The target is hydrogen dehydrogenase (NADP(+)) from Erysipelotrichaceae, possibly a single domain of it.

Target sequence: MRDGESDYRVIVGMATCGIAAGARPVLNALVNEAAQGGYSCIIAQTGCIGMCTLEPIVEVFDKDGAKTTYVLVTAEKAIEIMREHVANGKIVEKYTIGTVKKQGDIKWKDYMH

Starting minibinder: PLPPGMRIIKEENGNLYLEVRDKLVEIRFDYEEGSYILEVFYIRLNRTVYVEFYSAYDMWDFLEYLANQ

All structures are predicted, and every effect on binding is judged from those predictions rather than measured.

Following the binder changes Arg47 to Pro and Tyr50 to Trp, the predicted complex is far less stable than with the starting sequence, our initial reference. In that reference, Arg47 hydrogen-bonds to the backbone of target Ala35 and Gln36, and Tyr50 pairs backbones with target Ile43. The new design cannot be placed reliably. Proline cannot donate arginine's hydrogen bonds and may distort the strand, though the tryptophan could also contribute.

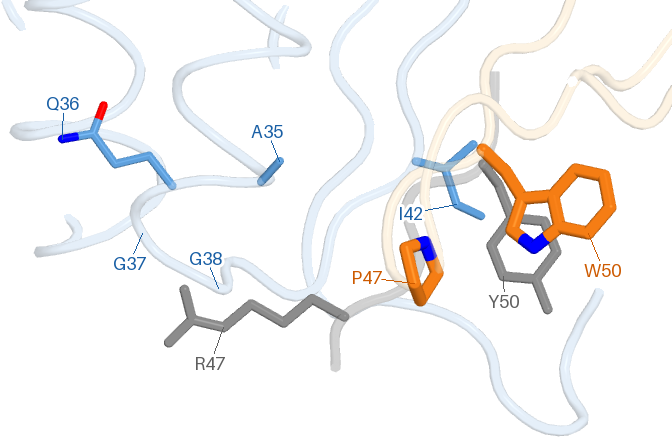
Arg47 to Pro and Tyr50 to Trp near target Ala35, Gln36 and Ile42, with old side chains gray, new ones orange and target residues blue. Only one of the repeated predictions is pictured each time, with dashes for its possible hydrogen bonds; the description keeps to bonds found in a majority of the models.

With Tyr57 to Gln, Phe62 to His and Tyr65 to Leu on the binder, predicted affinity decreases. The original helix residues graze target Arg24, rest on Val31 and lie against Asn28, respectively. No dependable arrangement emerges for their replacements, but polar histidine plausibly suits the target's hydrophobic Val31 poorly.

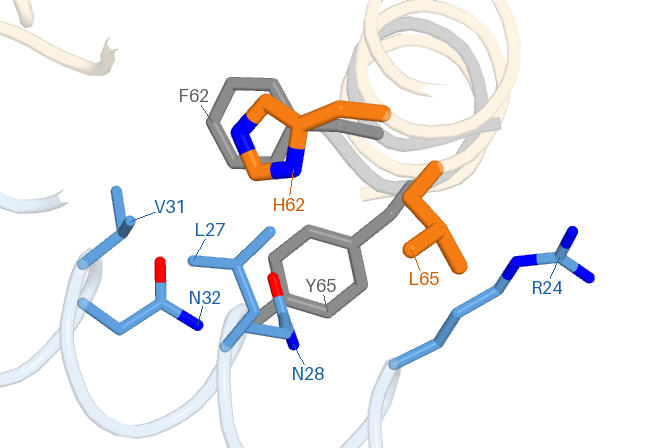
Phe62 to His and Tyr65 to Leu, with target Asn28 and Val31.

My guess from the prediction is that Glu52 to Gln with Tyr65 to Trp strengthens binding. Gln52 keeps the backbone pairing with target Ile43 and Gln45, while adding a hydrogen bond to target Arg9 and contact with Ile42. The broader ring of Trp65 spans target Asn28 and Asn32, although binder Leu45 leaves target Gln36. Either change could supply the gain, and both enter the reference.

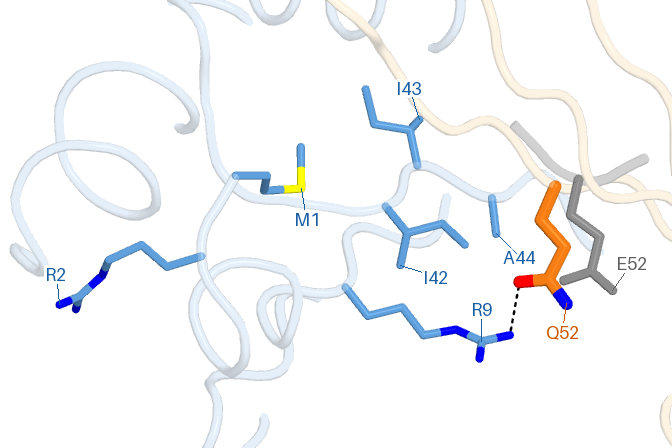
Glu52 to Gln, with target Arg9, Ile42, Ile43 and Ala44.

Checked in silico, Val49 to Tyr with Gln52 to Tyr looks like a large downgrade. Val49 sits against target Ala34 and Ala35, where a ring may not fit, and replacing Gln52 removes the amide that bonds to target Arg9. Both explanations are inferences, since the model finds no convincing complex.

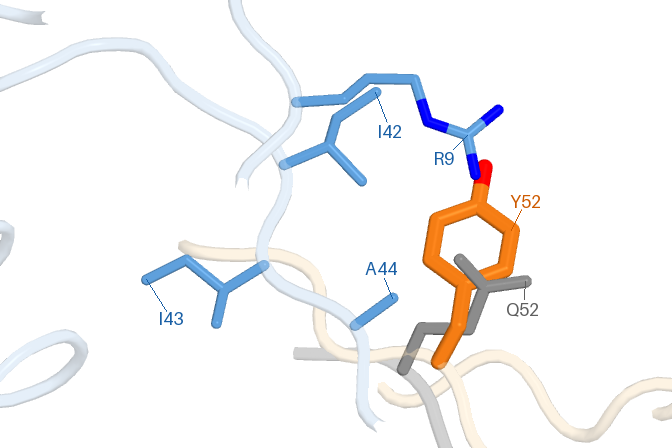
Gln52 to Tyr, with target Arg9 and Ile42 through Ala44.

If Tyr54 to Phe, Asp58 to Arg and Phe62 to Leu are made together, binding is expected to improve. Phe54 gives up tyrosine's hydrogen bond to target Arg9 but stays on Thr46, and both it and binder Ser55 gain backbone hydrogen bonds to target Gln45. The long Arg58 side chain reaches target Met14, despite nearing the positive charge of target Arg24. Leu62 still covers target Val31, binder Val51 picks up target Ile43, and Trp65 loses target Asn32. The added bonding and packing may outweigh the repulsion. All three changes are carried forward.

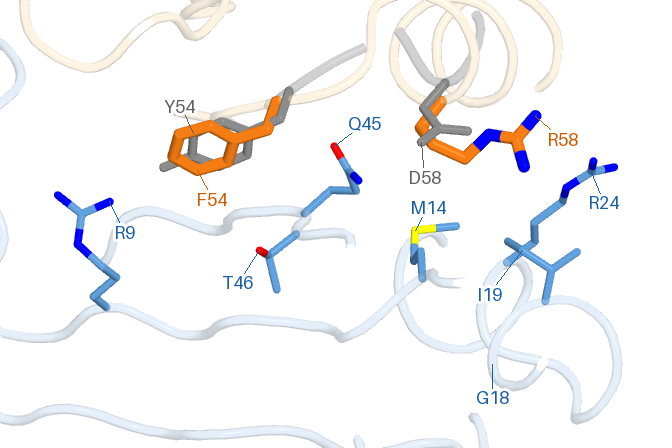
Asp58 to Arg and Tyr54 to Phe, with target Met14, Arg24, Gln45 and Thr46.

Following Leu62 to Met and Trp65 to Met, the modelled complex is much less stable. Met62 adds target Leu27, Met65 shifts from target Asn28 to Arg24, and binder Gln69 bonds to target Asn28 and Asn32. However, the binder's loop at 54 and 55 loses its bonds to target Gln45, and Arg58 leaves target Met14. New contacts along the helix apparently fail to compensate.

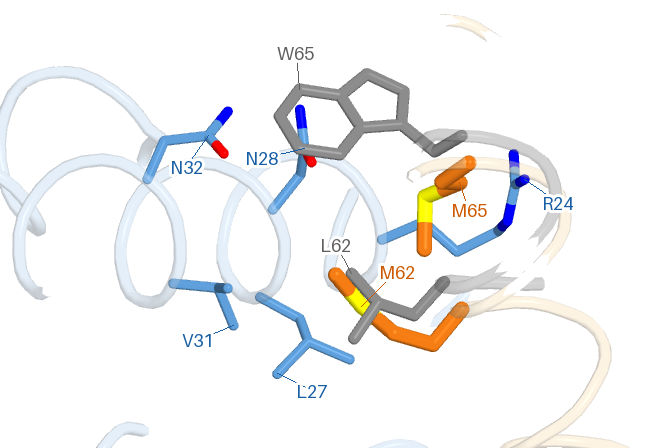
Leu62 to Met and Trp65 to Met, with target Arg24, Leu27, Asn28 and Val31.

With Tyr42 to Phe and Phe53 to Ile on the binder, computed affinity falls sharply. Phe42 still meets target Ala35, but Ile53 keeps only target Gln45 and no longer reaches Leu27. The loop's bonds to Gln45 disappear again, and binder Val51 leaves target Val31. This suggests that the ring at 53 helps seat the neighboring loop, though the missing hydroxyl at 42 may matter too.

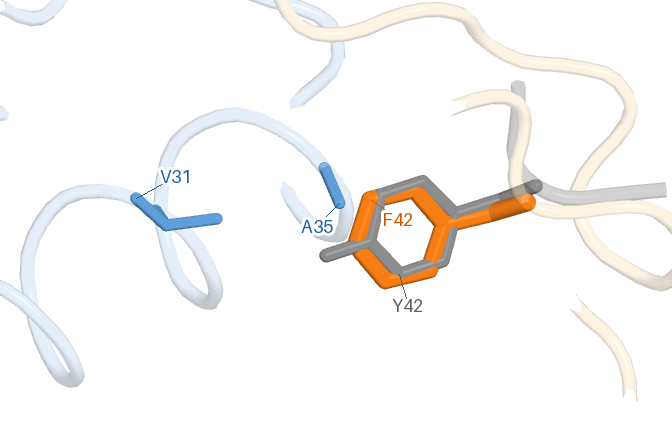
Tyr42 to Phe, with target Val31 and Ala35.

My reading of the prediction is that Phe53 to Ala with Asp61 to Pro greatly weakens binding. The binder's placement becomes uncertain. Alanine is probably too short to bridge target Leu27 and Gln45, while proline removes the acid paired with target Arg24 and may kink the binder's helix.

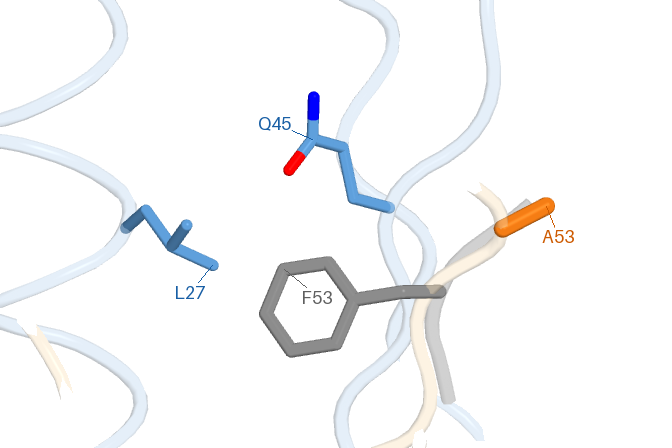
Phe53 to Ala, with target Leu27 and Gln45.

Checked computationally, the design combining Arg28 to Ser, Glu39 to Tyr and Phe53 to Gln looks far worse, with no trustworthy docking. In the reference, binder Arg28 forms a salt bridge with target Asp3, while Glu39 has no consistent partner on the target. Removing that bridge could hurt, as could offering target Leu27 a polar amide in place of a ring.

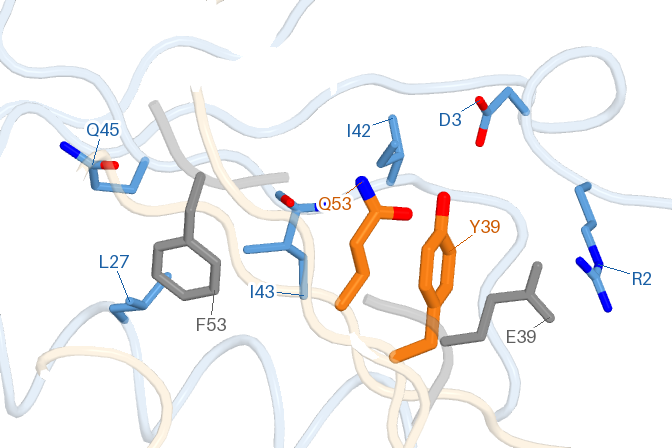
Phe53 to Gln and Glu39 to Tyr, laid onto the reference pose, with target Asp3, Leu27, Ile42 and Gln45.

If Phe54 to Gln and Leu62 to Tyr are made, predicted binding is severely compromised. Gln54 adds a hydrogen bond to target Thr46, and Tyr62 leaves target Val31 for Arg24, Leu27 and a hydrogen bond to Asn28. Binder Tyr42 gains target Val31 and Asn32, while binder Tyr50 and Arg58 lose target Ile42 and Met14, respectively. The interface seems to shift, and its extra hydrogen bonds may be a poor trade for the earlier nonpolar fit.

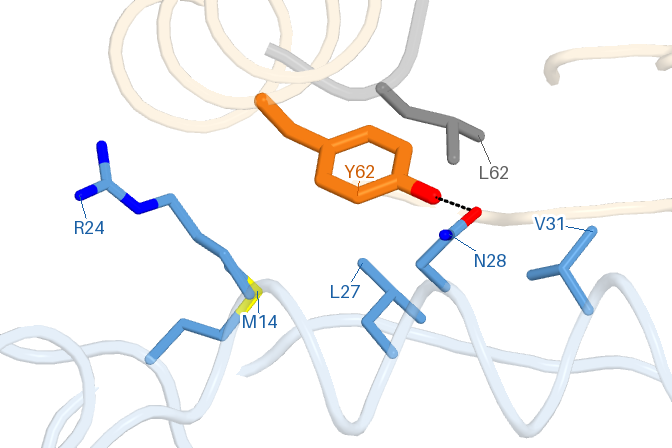
Leu62 to Tyr, with target Arg24, Leu27, Asn28 and Val31.

Following Leu45 to Ile, Arg47 to Phe and Trp65 to Tyr, the computed complex is less stable. Ile45 only brushes target Ala35, while Tyr65 retains target Asn28. Phe47 lies against target Ala35, Gly38 and Tyr39 but cannot reproduce arginine's hydrogen bonds. The end of this target helix, where backbone carbonyls are available, probably prefers a positively charged donor.

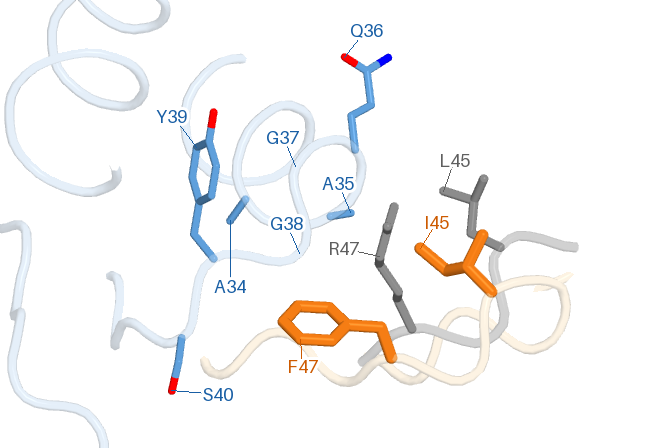
Arg47 to Phe and Leu45 to Ile, with target Ala35, Gln36, Gly38 and Tyr39.

With Val51 to Trp and Leu62 to Val on the binder, expected affinity drops far below the reference, and no clear binding mode remains. Both original residues touch target Val31, and Val51 also meets target Ile43. Tryptophan may overfill this space, while valine is shorter than leucine and less comfortable in a helix.

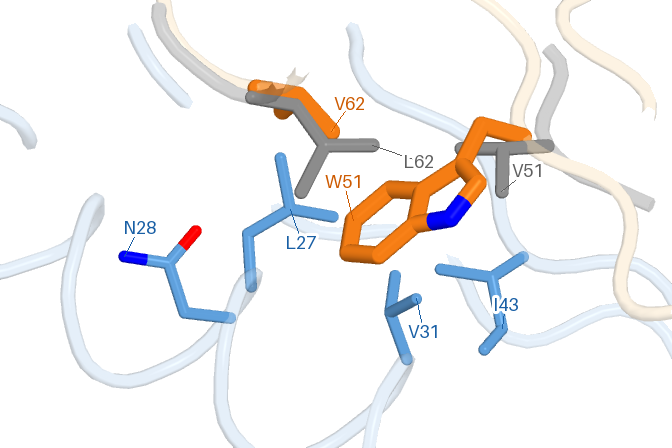
Val51 to Trp and Leu62 to Val, laid onto the reference pose, with target Val31 and Ile43.

My guess from the model is that Val51 to Ile with Gln52 to Glu leaves binding about unchanged. Ile51 keeps target Val31 and Ile43, and Glu52 turns the hydrogen bond with target Arg9 into a salt bridge while preserving the backbone pairing. Binder Leu62 loses target Val31. The effects may be small or may cancel, and the reference stays as it is.

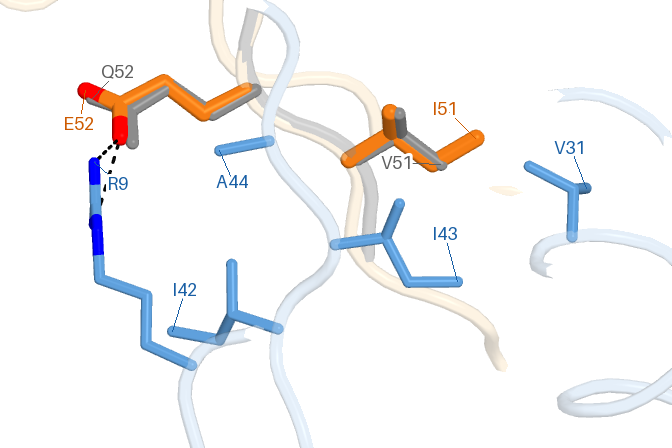
Gln52 to Glu and Val51 to Ile, with target Arg9, Val31 and Ile43.

Checked in silico, Leu45 to Gln with Arg47 to Glu looks like a major downgrade, and the binder finds no reliable seat. Glutamine puts a polar group where leucine covers target Ala35. Glutamate cannot donate hydrogen bonds to the backbone of target Ala35 and Gln36, and its charge is probably unwelcome beside those carbonyls.

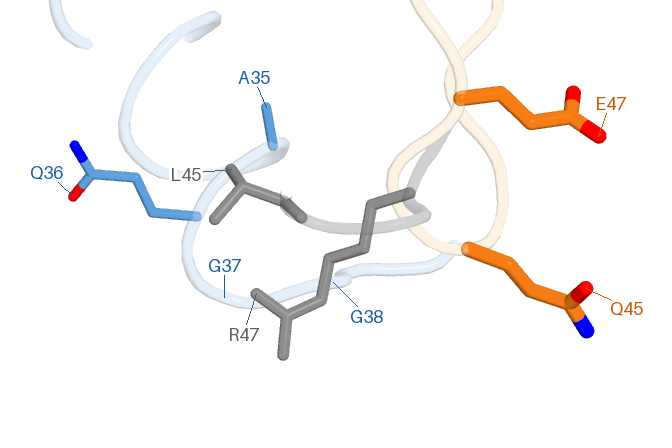
Arg47 to Glu and Leu45 to Gln, with target Ala35 through Gly38.

If Ile37 to Tyr and Asp61 to Glu are made, binding is predicted to improve. Ile37 makes no lasting contact, whereas Tyr37 reaches target Ile42, adding aromatic cover to a hydrophobic side chain. Glu61 keeps the salt bridge with target Arg24 using a longer arm, and binder Arg58 no longer sits close to that positive charge. Binder Val51 loses target Val31, so this contact appears dispensable. The gain could come from packing, eased repulsion or both, and this design becomes the reference.

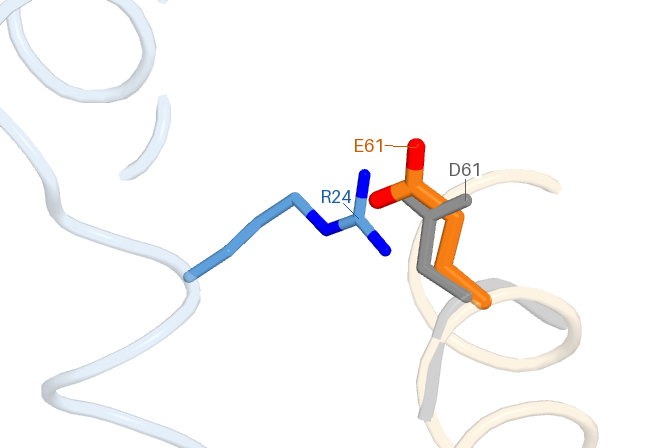
Asp61 to Glu, with target Arg24.

Following Val49 to Phe, Ser55 to Arg and Glu61 to Tyr, the predicted complex is far less stable and its geometry is unresolved. A ring at 49 may again crowd target Ala34 and Ala35. Arg55 could disturb the loop bonded to target Gln45, and Tyr61 lacks the charge to pair with target Arg24.

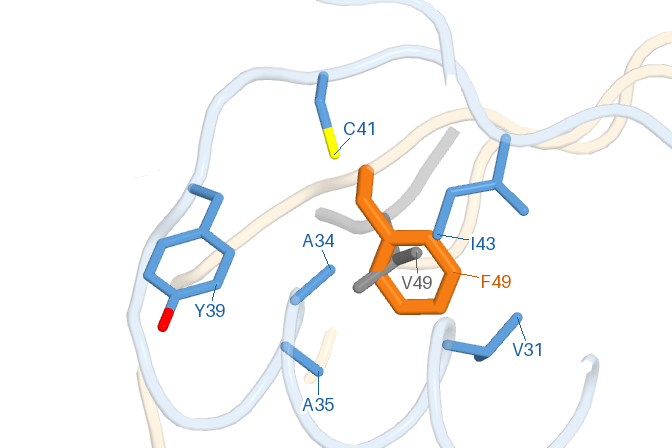
Val49 to Phe, with target Val31, Ala34, Ala35 and Ile43.

With Arg47 to Leu and Trp65 to Thr on the binder, modelled affinity decreases steeply, and the new contacts cannot be read with confidence. Leucine's side chain offers no hydrogen bonds to the end of the target helix, and threonine probably cannot cover target Asn28 as tryptophan does.

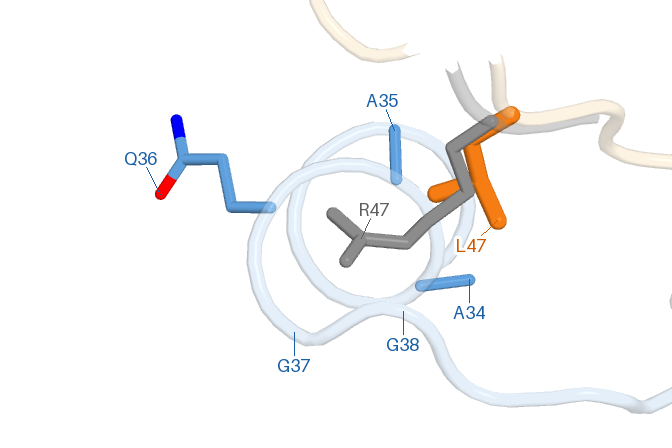
Arg47 to Leu, with target Ala34 through Gly38.

The best design overall carries Ile37 to Tyr, Glu52 to Gln, Tyr54 to Phe, Asp58 to Arg, Asp61 to Glu, Phe62 to Leu and Tyr65 to Trp. It is predicted to bind far better than the start, through a confidently modelled interface.

Its sequence: PLPPGMRIIKEENGNLYLEVRDKLVEIRFDYEEGSYYLEVFYIRLNRTVYVQFFSAYRMWELLEWLANQ

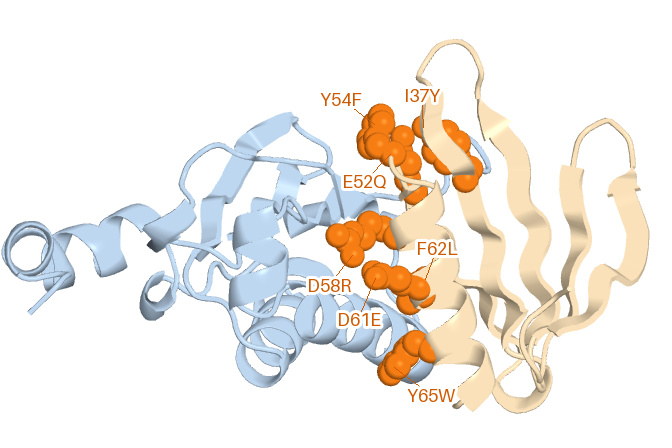
The whole final complex, with the target pale blue, the binder pale orange and side chains that differ from the start as orange spheres.

The predictions favor a binder whose strand pairs with target Ile43 and Gln45 through positions 50 and 52, followed by a loop at 54 and 55 that also bonds to Gln45. Side-chain preferences are inferred, because every change comes with others. Along that strand, they point to arginine at 47 for the target's helix end, compact hydrophobic residues at 49 and 51, glutamine or possibly glutamate at 52 for target Arg9, and phenylalanine at 53 for target Leu27. Nearby, the favored binder has tyrosine at 37 over target Ile42, leucine at 45 on Ala35 and phenylalanine at 54 on Thr46. Its helix offers a long arginine at 58 against target Ile19 and Gln45, an acid at 61 for Arg24, leucine at 62 for Val31 and tryptophan at 65 for Asn28.

The predictions disfavor binders that replace Arg47 or Phe53, put rings at 49 or 51, place polar side chains at 62 or give up the aromatic ring at 65. They also weigh against proline in the contacting strand or helix, and against extra hydrogen bonds that come at the cost of the existing packing.